# Reading a minibinder interface on a fungal DUF7770 protein

A tryptophan on a loop marks this site, which also takes in strands bearing aliphatic, polar and basic side chains. The target is a DUF7770 domain-containing protein from Pleosporales, possibly just one domain of it, and the binder is a helical protein of 73 residues. Every structure and effect on binding here comes from computation, not experiment.

Target sequence: MATVRYAIPSNRDAIREMKIYAIIAVAHQKEEWLQAHTNHWCLYLKTSETTSVRINMIPDGSVRANSDGLKGNLVVSELKYVVSADSVHKSTIRIMDGLNVGHIVDAITEAGREKYEFDEDAVGCRKWTTDTLDLLIEKGLANTSDAEAAKENILKLWPDGTSLPLDEGTYYNQSPALWLSCR

Starting binder: DDDEVIEFFREEYEAGNARFFYYYLRQFFRDFEPSKRIRRAGISLVRSFLERSDLGPSEAAELLELLRELLSQ

The two are predicted to dock like this:
């Protein structure tokens, strides 16, 4: 079972070569996503004024942990919109010139950040998104001030802005095949 | 490739978590124009999920909404 999944697998190579101009961290409406009481957060890589590629960490129901949590899929989707209509908050992050989608995905996978486990309540996207922004700052790919501002917004419930402590989740080092054998 | 997408949907169906299954299918069908094969497979899997004895009322309502959406296209 792959931990990075392109929503249209045959488009993988074309998607990876798409140039990006900004990262947009987005909170989606509660109850429209996986968690009824918090916003789901993910990243949109802006590819034009009307298009994007979404980088979305989602629990994978088909890969069961023998332990406490749920394995994630990092889903990469080419979209005909910049951010979802379900968006209730957006934080735009300037990036280094000359980046493409593959540079961002590879930064994530080279650091092993696609190997992520949600807690047993399927909660963890806010931690993953925060950690990913930290990684992109560390690698010099994302503007520090913009990314830090986005991280502050992840600590709030939207649209009302009420404070919310960060989620929990863990990174692992096992192959997907081992997870399947552990059922 | 249609087969890879269909197999992913089937794996999520067999995993049995209605909310994850609902989320993956809904996002796919809203974000992409699926082939007839993918659409038929998705509809079939949603109908099969609705027949499960372990399905709660709110989960059933979400899957019925998804089924209506899939059939309207």

Each mutant is made from, and compared with, the parent, meaning the best design so far.

## The second helix and its surroundings

How would you rate F20P: does it help, hurt or do neither? Prediction: it hurts badly. F20, on the binder's second helix, rests against target P59, G61, L70 and A122. Proline removes the ring that spans this largely nonpolar patch and may also distort the helix. The mutant has no reliable binding pose.

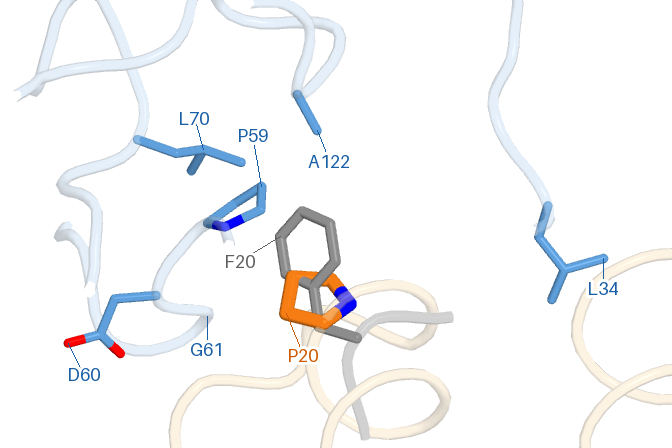
F20P near target P59, G61, L70 and A122, with the old side chain gray, the new one orange and target residues blue. Each close-up shows one of several predicted models, with close polar atoms joined by dashes; the text goes by what most predictions agree on, which may be fewer bonds.

Does E4D raise, lower or preserve binding? Prediction: it lowers it sharply. E4, on the binder's first helix, lies against target P9. Aspartate keeps the charge but is one carbon shorter. No convincing complex emerges, and this small contact hardly explains so large a loss.

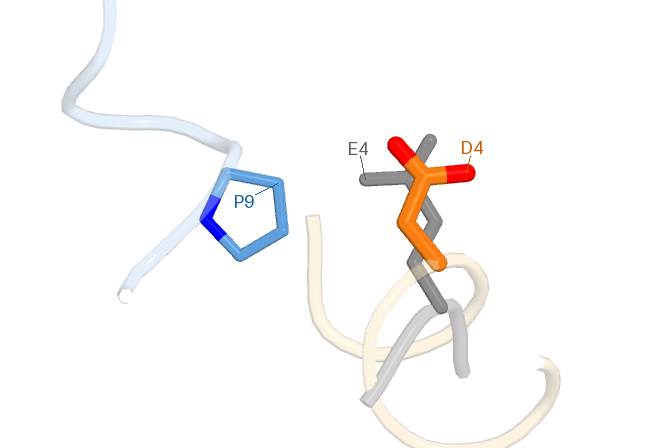
E4D beside target P9.

Would an F20P/L71A mutant lose its grip? Prediction: yes, its grip loosens greatly. Binder L71, on the fourth helix, has no lasting contact with the target. Proline at binder position 20 already leaves the pose uncertain by itself, and adding L71A brings no rescue.

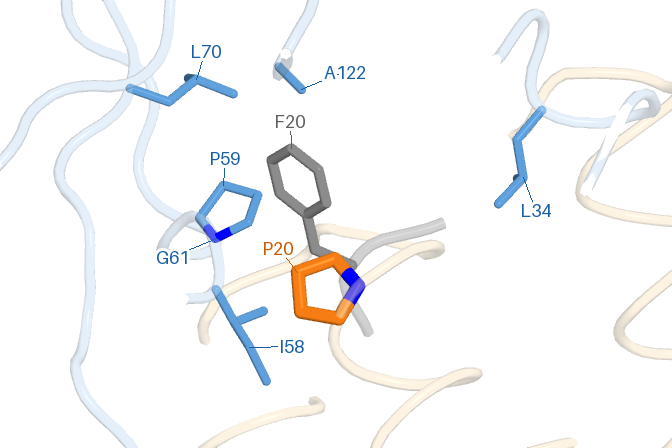
F20P from the double mutant, near target L34, I58, P59, G61, L70 and A122.

Is binding up, down or flat after S58K? Prediction: far down. Binder S58, also on the fourth helix, does not consistently touch the target, yet a long, positive lysine here leaves no dependable pose. The contacts offer no explanation.

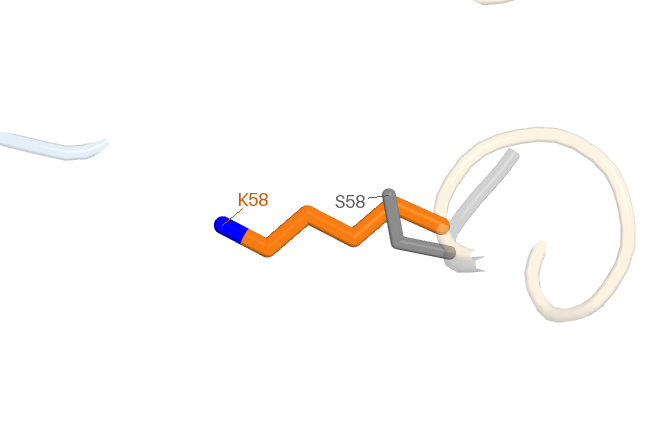
S58K laid onto the parent's pose, with no target residue close enough to draw.

Y24S would impair recognition of the target: true? Prediction: true, and severely. Y24, on the binder's second helix, leans on target I58 and hydrogen-bonds to target N73 and the backbone of I58 and P59. Serine keeps a hydroxyl but probably has neither the reach nor the surface to replace tyrosine. The mutant cannot be placed with confidence.

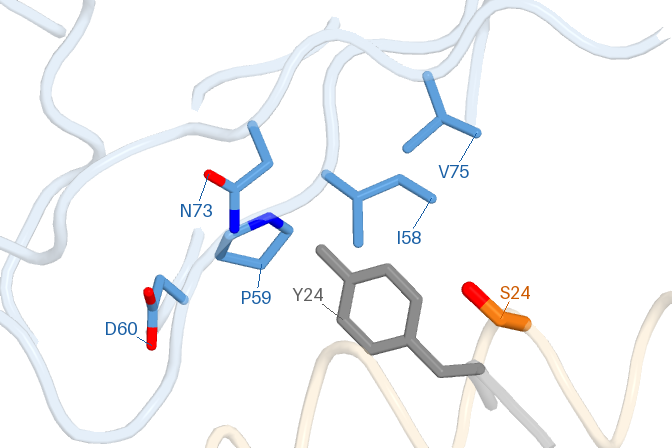
Y24S near target I58, P59 and N73.

Is F20A harmful or helpful? Prediction: very harmful, apparently. Alanine suits a helix, yet the pose becomes uncertain, as with proline. The shared cause is likely the missing ring, since a methyl group cannot cover the target patch from P59 to A122.

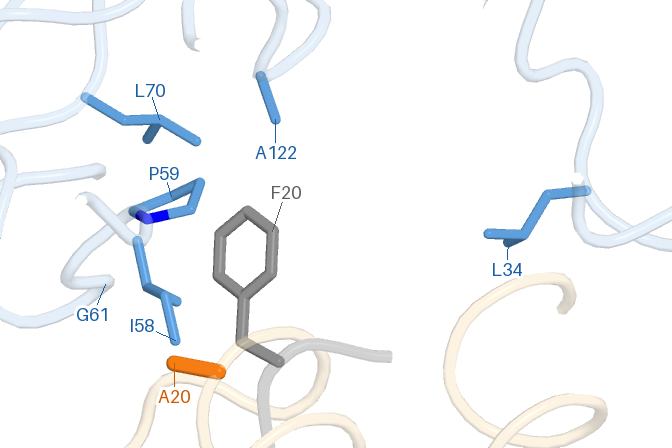
F20A near target P59, G61, L70 and A122.

Does Q27N help, hurt or make no difference? Prediction: it hurts greatly. Q27, on the binder's second helix, only grazes target R54. Asparagine offers the same amide on a shorter stem, and no clear pose results. Reach may matter, though such a faint contact is thin evidence.

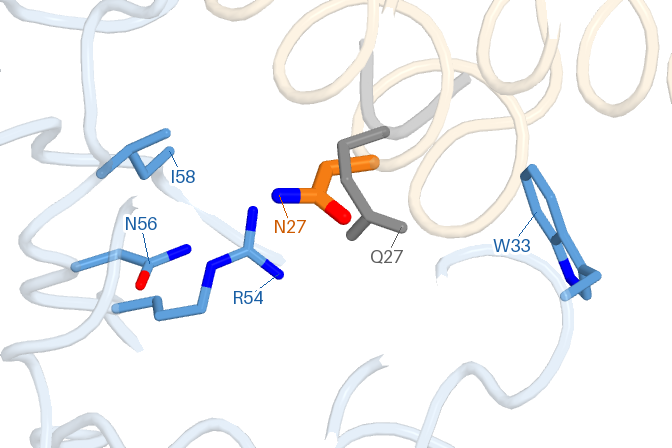
Q27N near target W33, R54, N56 and I58.

Will E12A/F20A raise, lower or preserve binding? Prediction: it lowers it steeply. E12, on the binder's first helix, hydrogen-bonds to the backbone of target G61 but sits near the like charge of target D60. Alanine removes both features, and the complex is unresolved. Because F20A does that alone, the effect of E12A stays unknown.

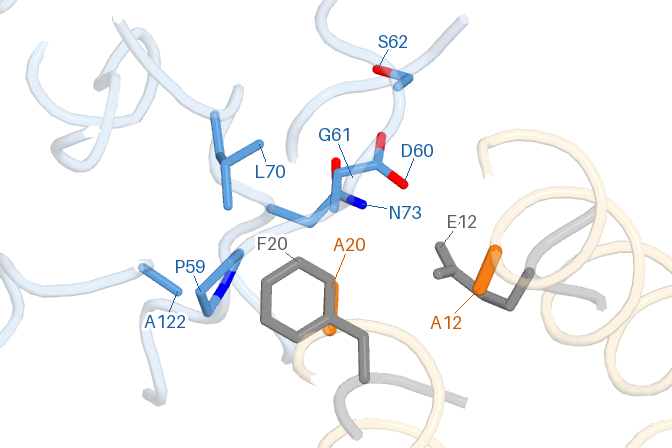
E12A/F20A near target P59, D60, G61, L70 and A122.

## The edges of the interface

If R19Q/F32H were made, would the binder lose its grip? Prediction: no, its grip tightens, and this mutant becomes the parent. R19, on the binder's second helix, touches target L34, whereas the uncharged glutamine finds no regular partner. In the loop after that helix, binder F32 meets target A7, I8 and S77, and the more polar histidine keeps A7 and I8. These contacts do not explain the gain, and neither substitution can be credited alone.

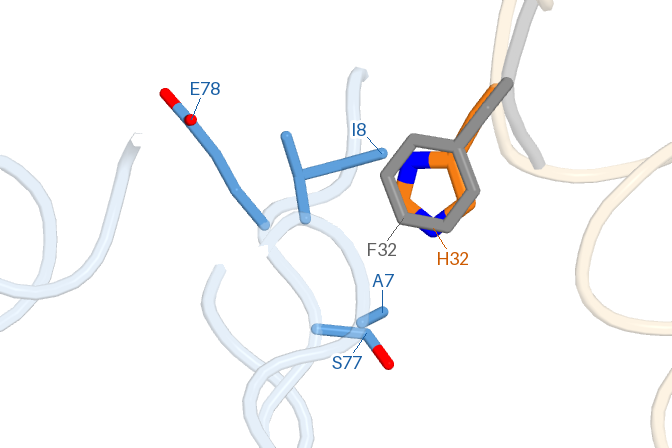
F32H from the double mutant, near target A7, I8 and S77.

Up, down or flat: where does binding go after E62R? Prediction: a long way down. Binder E62, on the fourth helix, has no persistent target contact, but reversing its charge leaves no trustworthy pose. Altered electrostatics might be responsible, though no contact shows it.

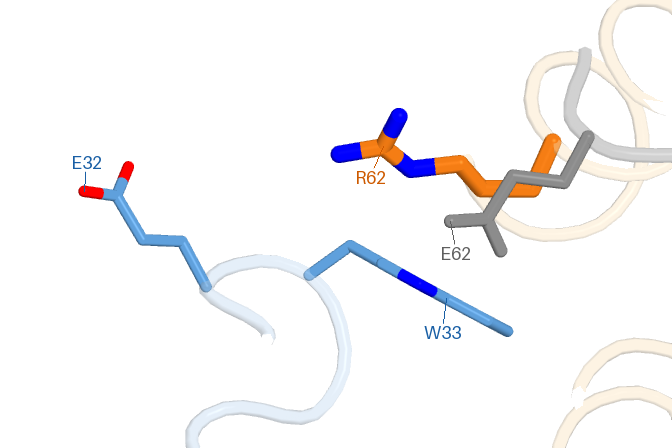
E62R near target E32 and W33.

## The first helix and the flanking loops

Is it true that A15G would impair recognition? Prediction: not true; recognition improves, and A15G joins R19Q/F32H in the parent. A15, on the binder's first helix, presses against target G61 and S62, which glycine merely brushes. Contacts of binder V5 with target P9 and binder F20 with target L34 also disappear. Glycine usually costs helix stability, but here losing the methyl group may ease a tight fit against the target loop.

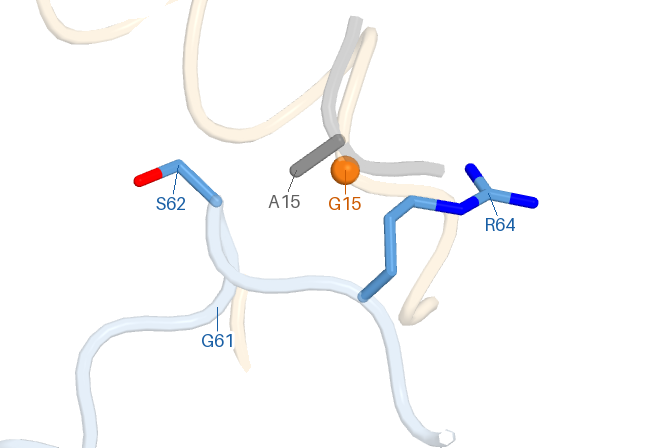
A15G beside target G61 and S62.

Is E12F harmful or helpful? Prediction: very helpful, apparently, and it is carried into the parent. Binder E12 touches and hydrogen-bonds to target G61, at the price of lying near the negative D60. Phenylalanine instead lies against target I58 and D60, plausibly trading repulsion for packing.

The pose shifts too. Binder V5 regains target P9 and binder F8 picks up target N73 and V75, while binder Y24 gives up its hydrogen bonds to target N73 and the P59 backbone. Better packing seems to outweigh those bonds.

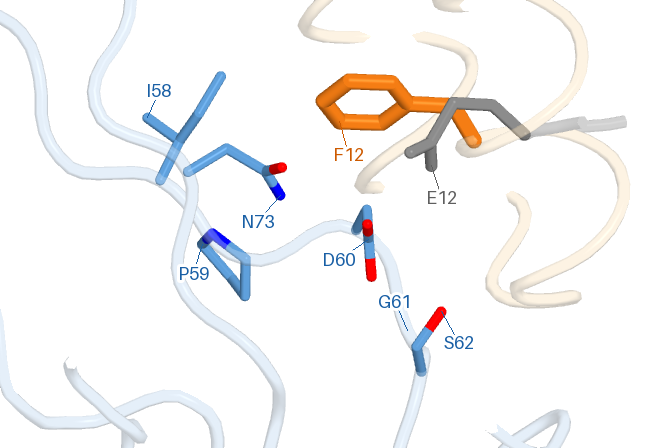
E12F near target I58, D60 and G61.

How does H32F rate: helpful, hurtful or neutral? Prediction: about neutral, so the parent keeps histidine. Either ring in this binder loop sits against target A7 and I8. That hints that R19Q drove the earlier paired gain, although the rest of the binder has since changed.

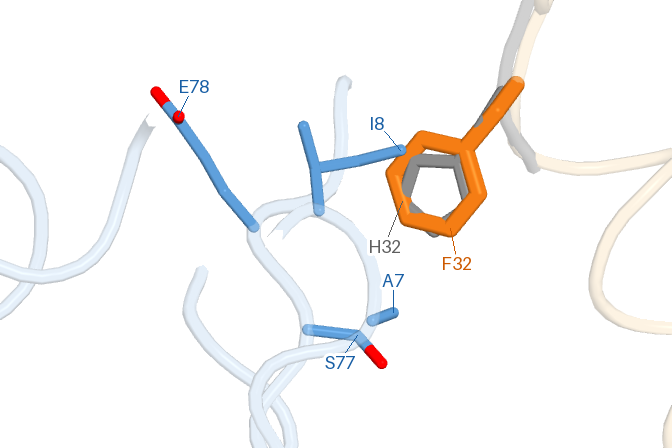
H32F beside target A7 and I8.

Does E11G raise, lower or preserve binding? Prediction: it lowers it, and the parent stays. E11, on the binder's first helix, forms salt bridges with target R5 and K71, despite lying near D60. Glycine gives these up and makes a backbone hydrogen bond with target S62. Binder F12 moves from target I58 and D60 to G61, and binder G15 loses its backbone bond to target S181. The two bridges probably outweigh the repulsion and help hold the helix in place.

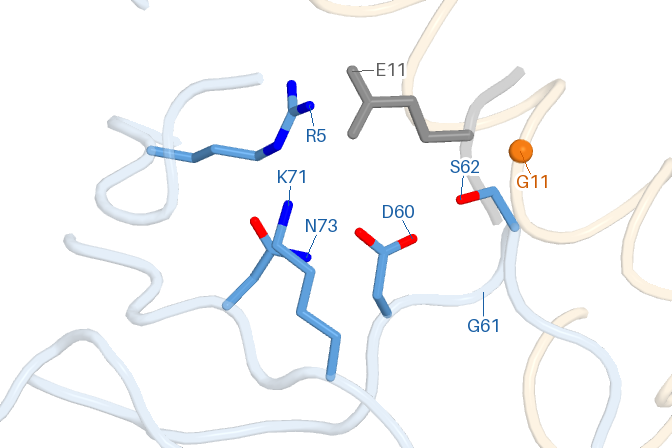
E11G near target R5, D60, S62 and K71.

Would E4D, made in the present parent, loosen the grip? Prediction: no, the grip stays about the same, and the parent keeps glutamate. Both residues touch target P9, and a like-charge approach between binder R52 and target R183 vanishes without evident benefit. The large loss from E4D in the starting design may therefore reflect a fragile pose more than a need for glutamate, a caution for the other early losses too.

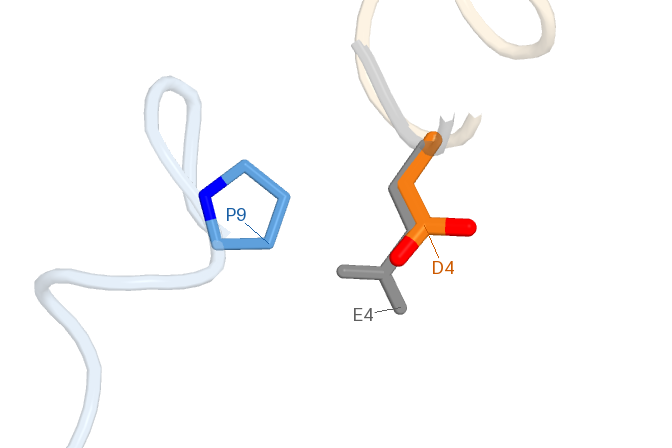
E4D in the later parent, beside target P9.

## What the target asks of a binder

The best design carries E12F/A15G/R19Q/F32H. It has a confidently modelled interface and is predicted to bind far better than the start.

Final binder: DDDEVIEFFREFYEGGNAQFFYYYLRQFFRDHEPSKRIRRAGISLVRSFLERSDLGPSEAAELLELLRELLSQ

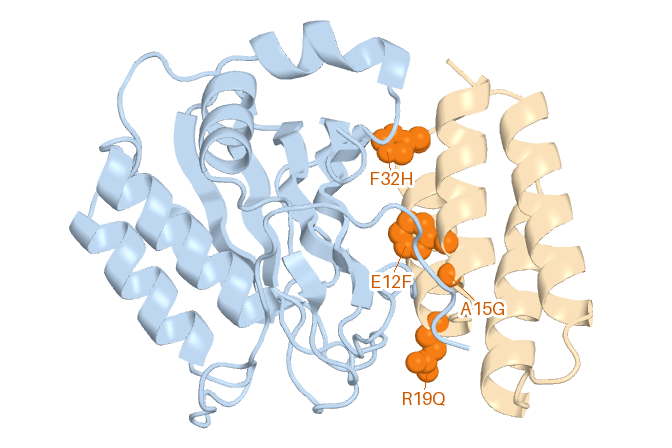
The final complex, with the target pale blue, the binder pale orange and side chains that differ from the start as orange spheres.

The predictions favor an aromatic core: binder F12 on target I58 and D60, binder F20 across target W33, the P59–G61 loop, L70 and A122, and binder Y24 on target I58 and V75. Binder F8, Y23 and F28 extend this surface, though none is varied here.

Around the core, they favor an acid at binder position 11 to pair with target R5 and K71, and glycine at 15, whose backbone bonds to target S181 and C182. Glutamine suits binder position 27, where it ends up hydrogen-bonded to target R54, which also forms a salt bridge with the untested binder D31. Binder Q19 finishes against target W33, though its own benefit is unproven. In the improved design, binder position 32 accepts histidine or phenylalanine, and position 4 accepts either acid.

The predictions argue against small residues or proline at binder position 20, serine at 24, asparagine at 27, glycine at 11, and glutamate at 12, where it faces target D60 with no evident charge partner. They also disfavor S58K and E62R on the binder's fourth helix, so a residue without steady target contacts is not necessarily free to change.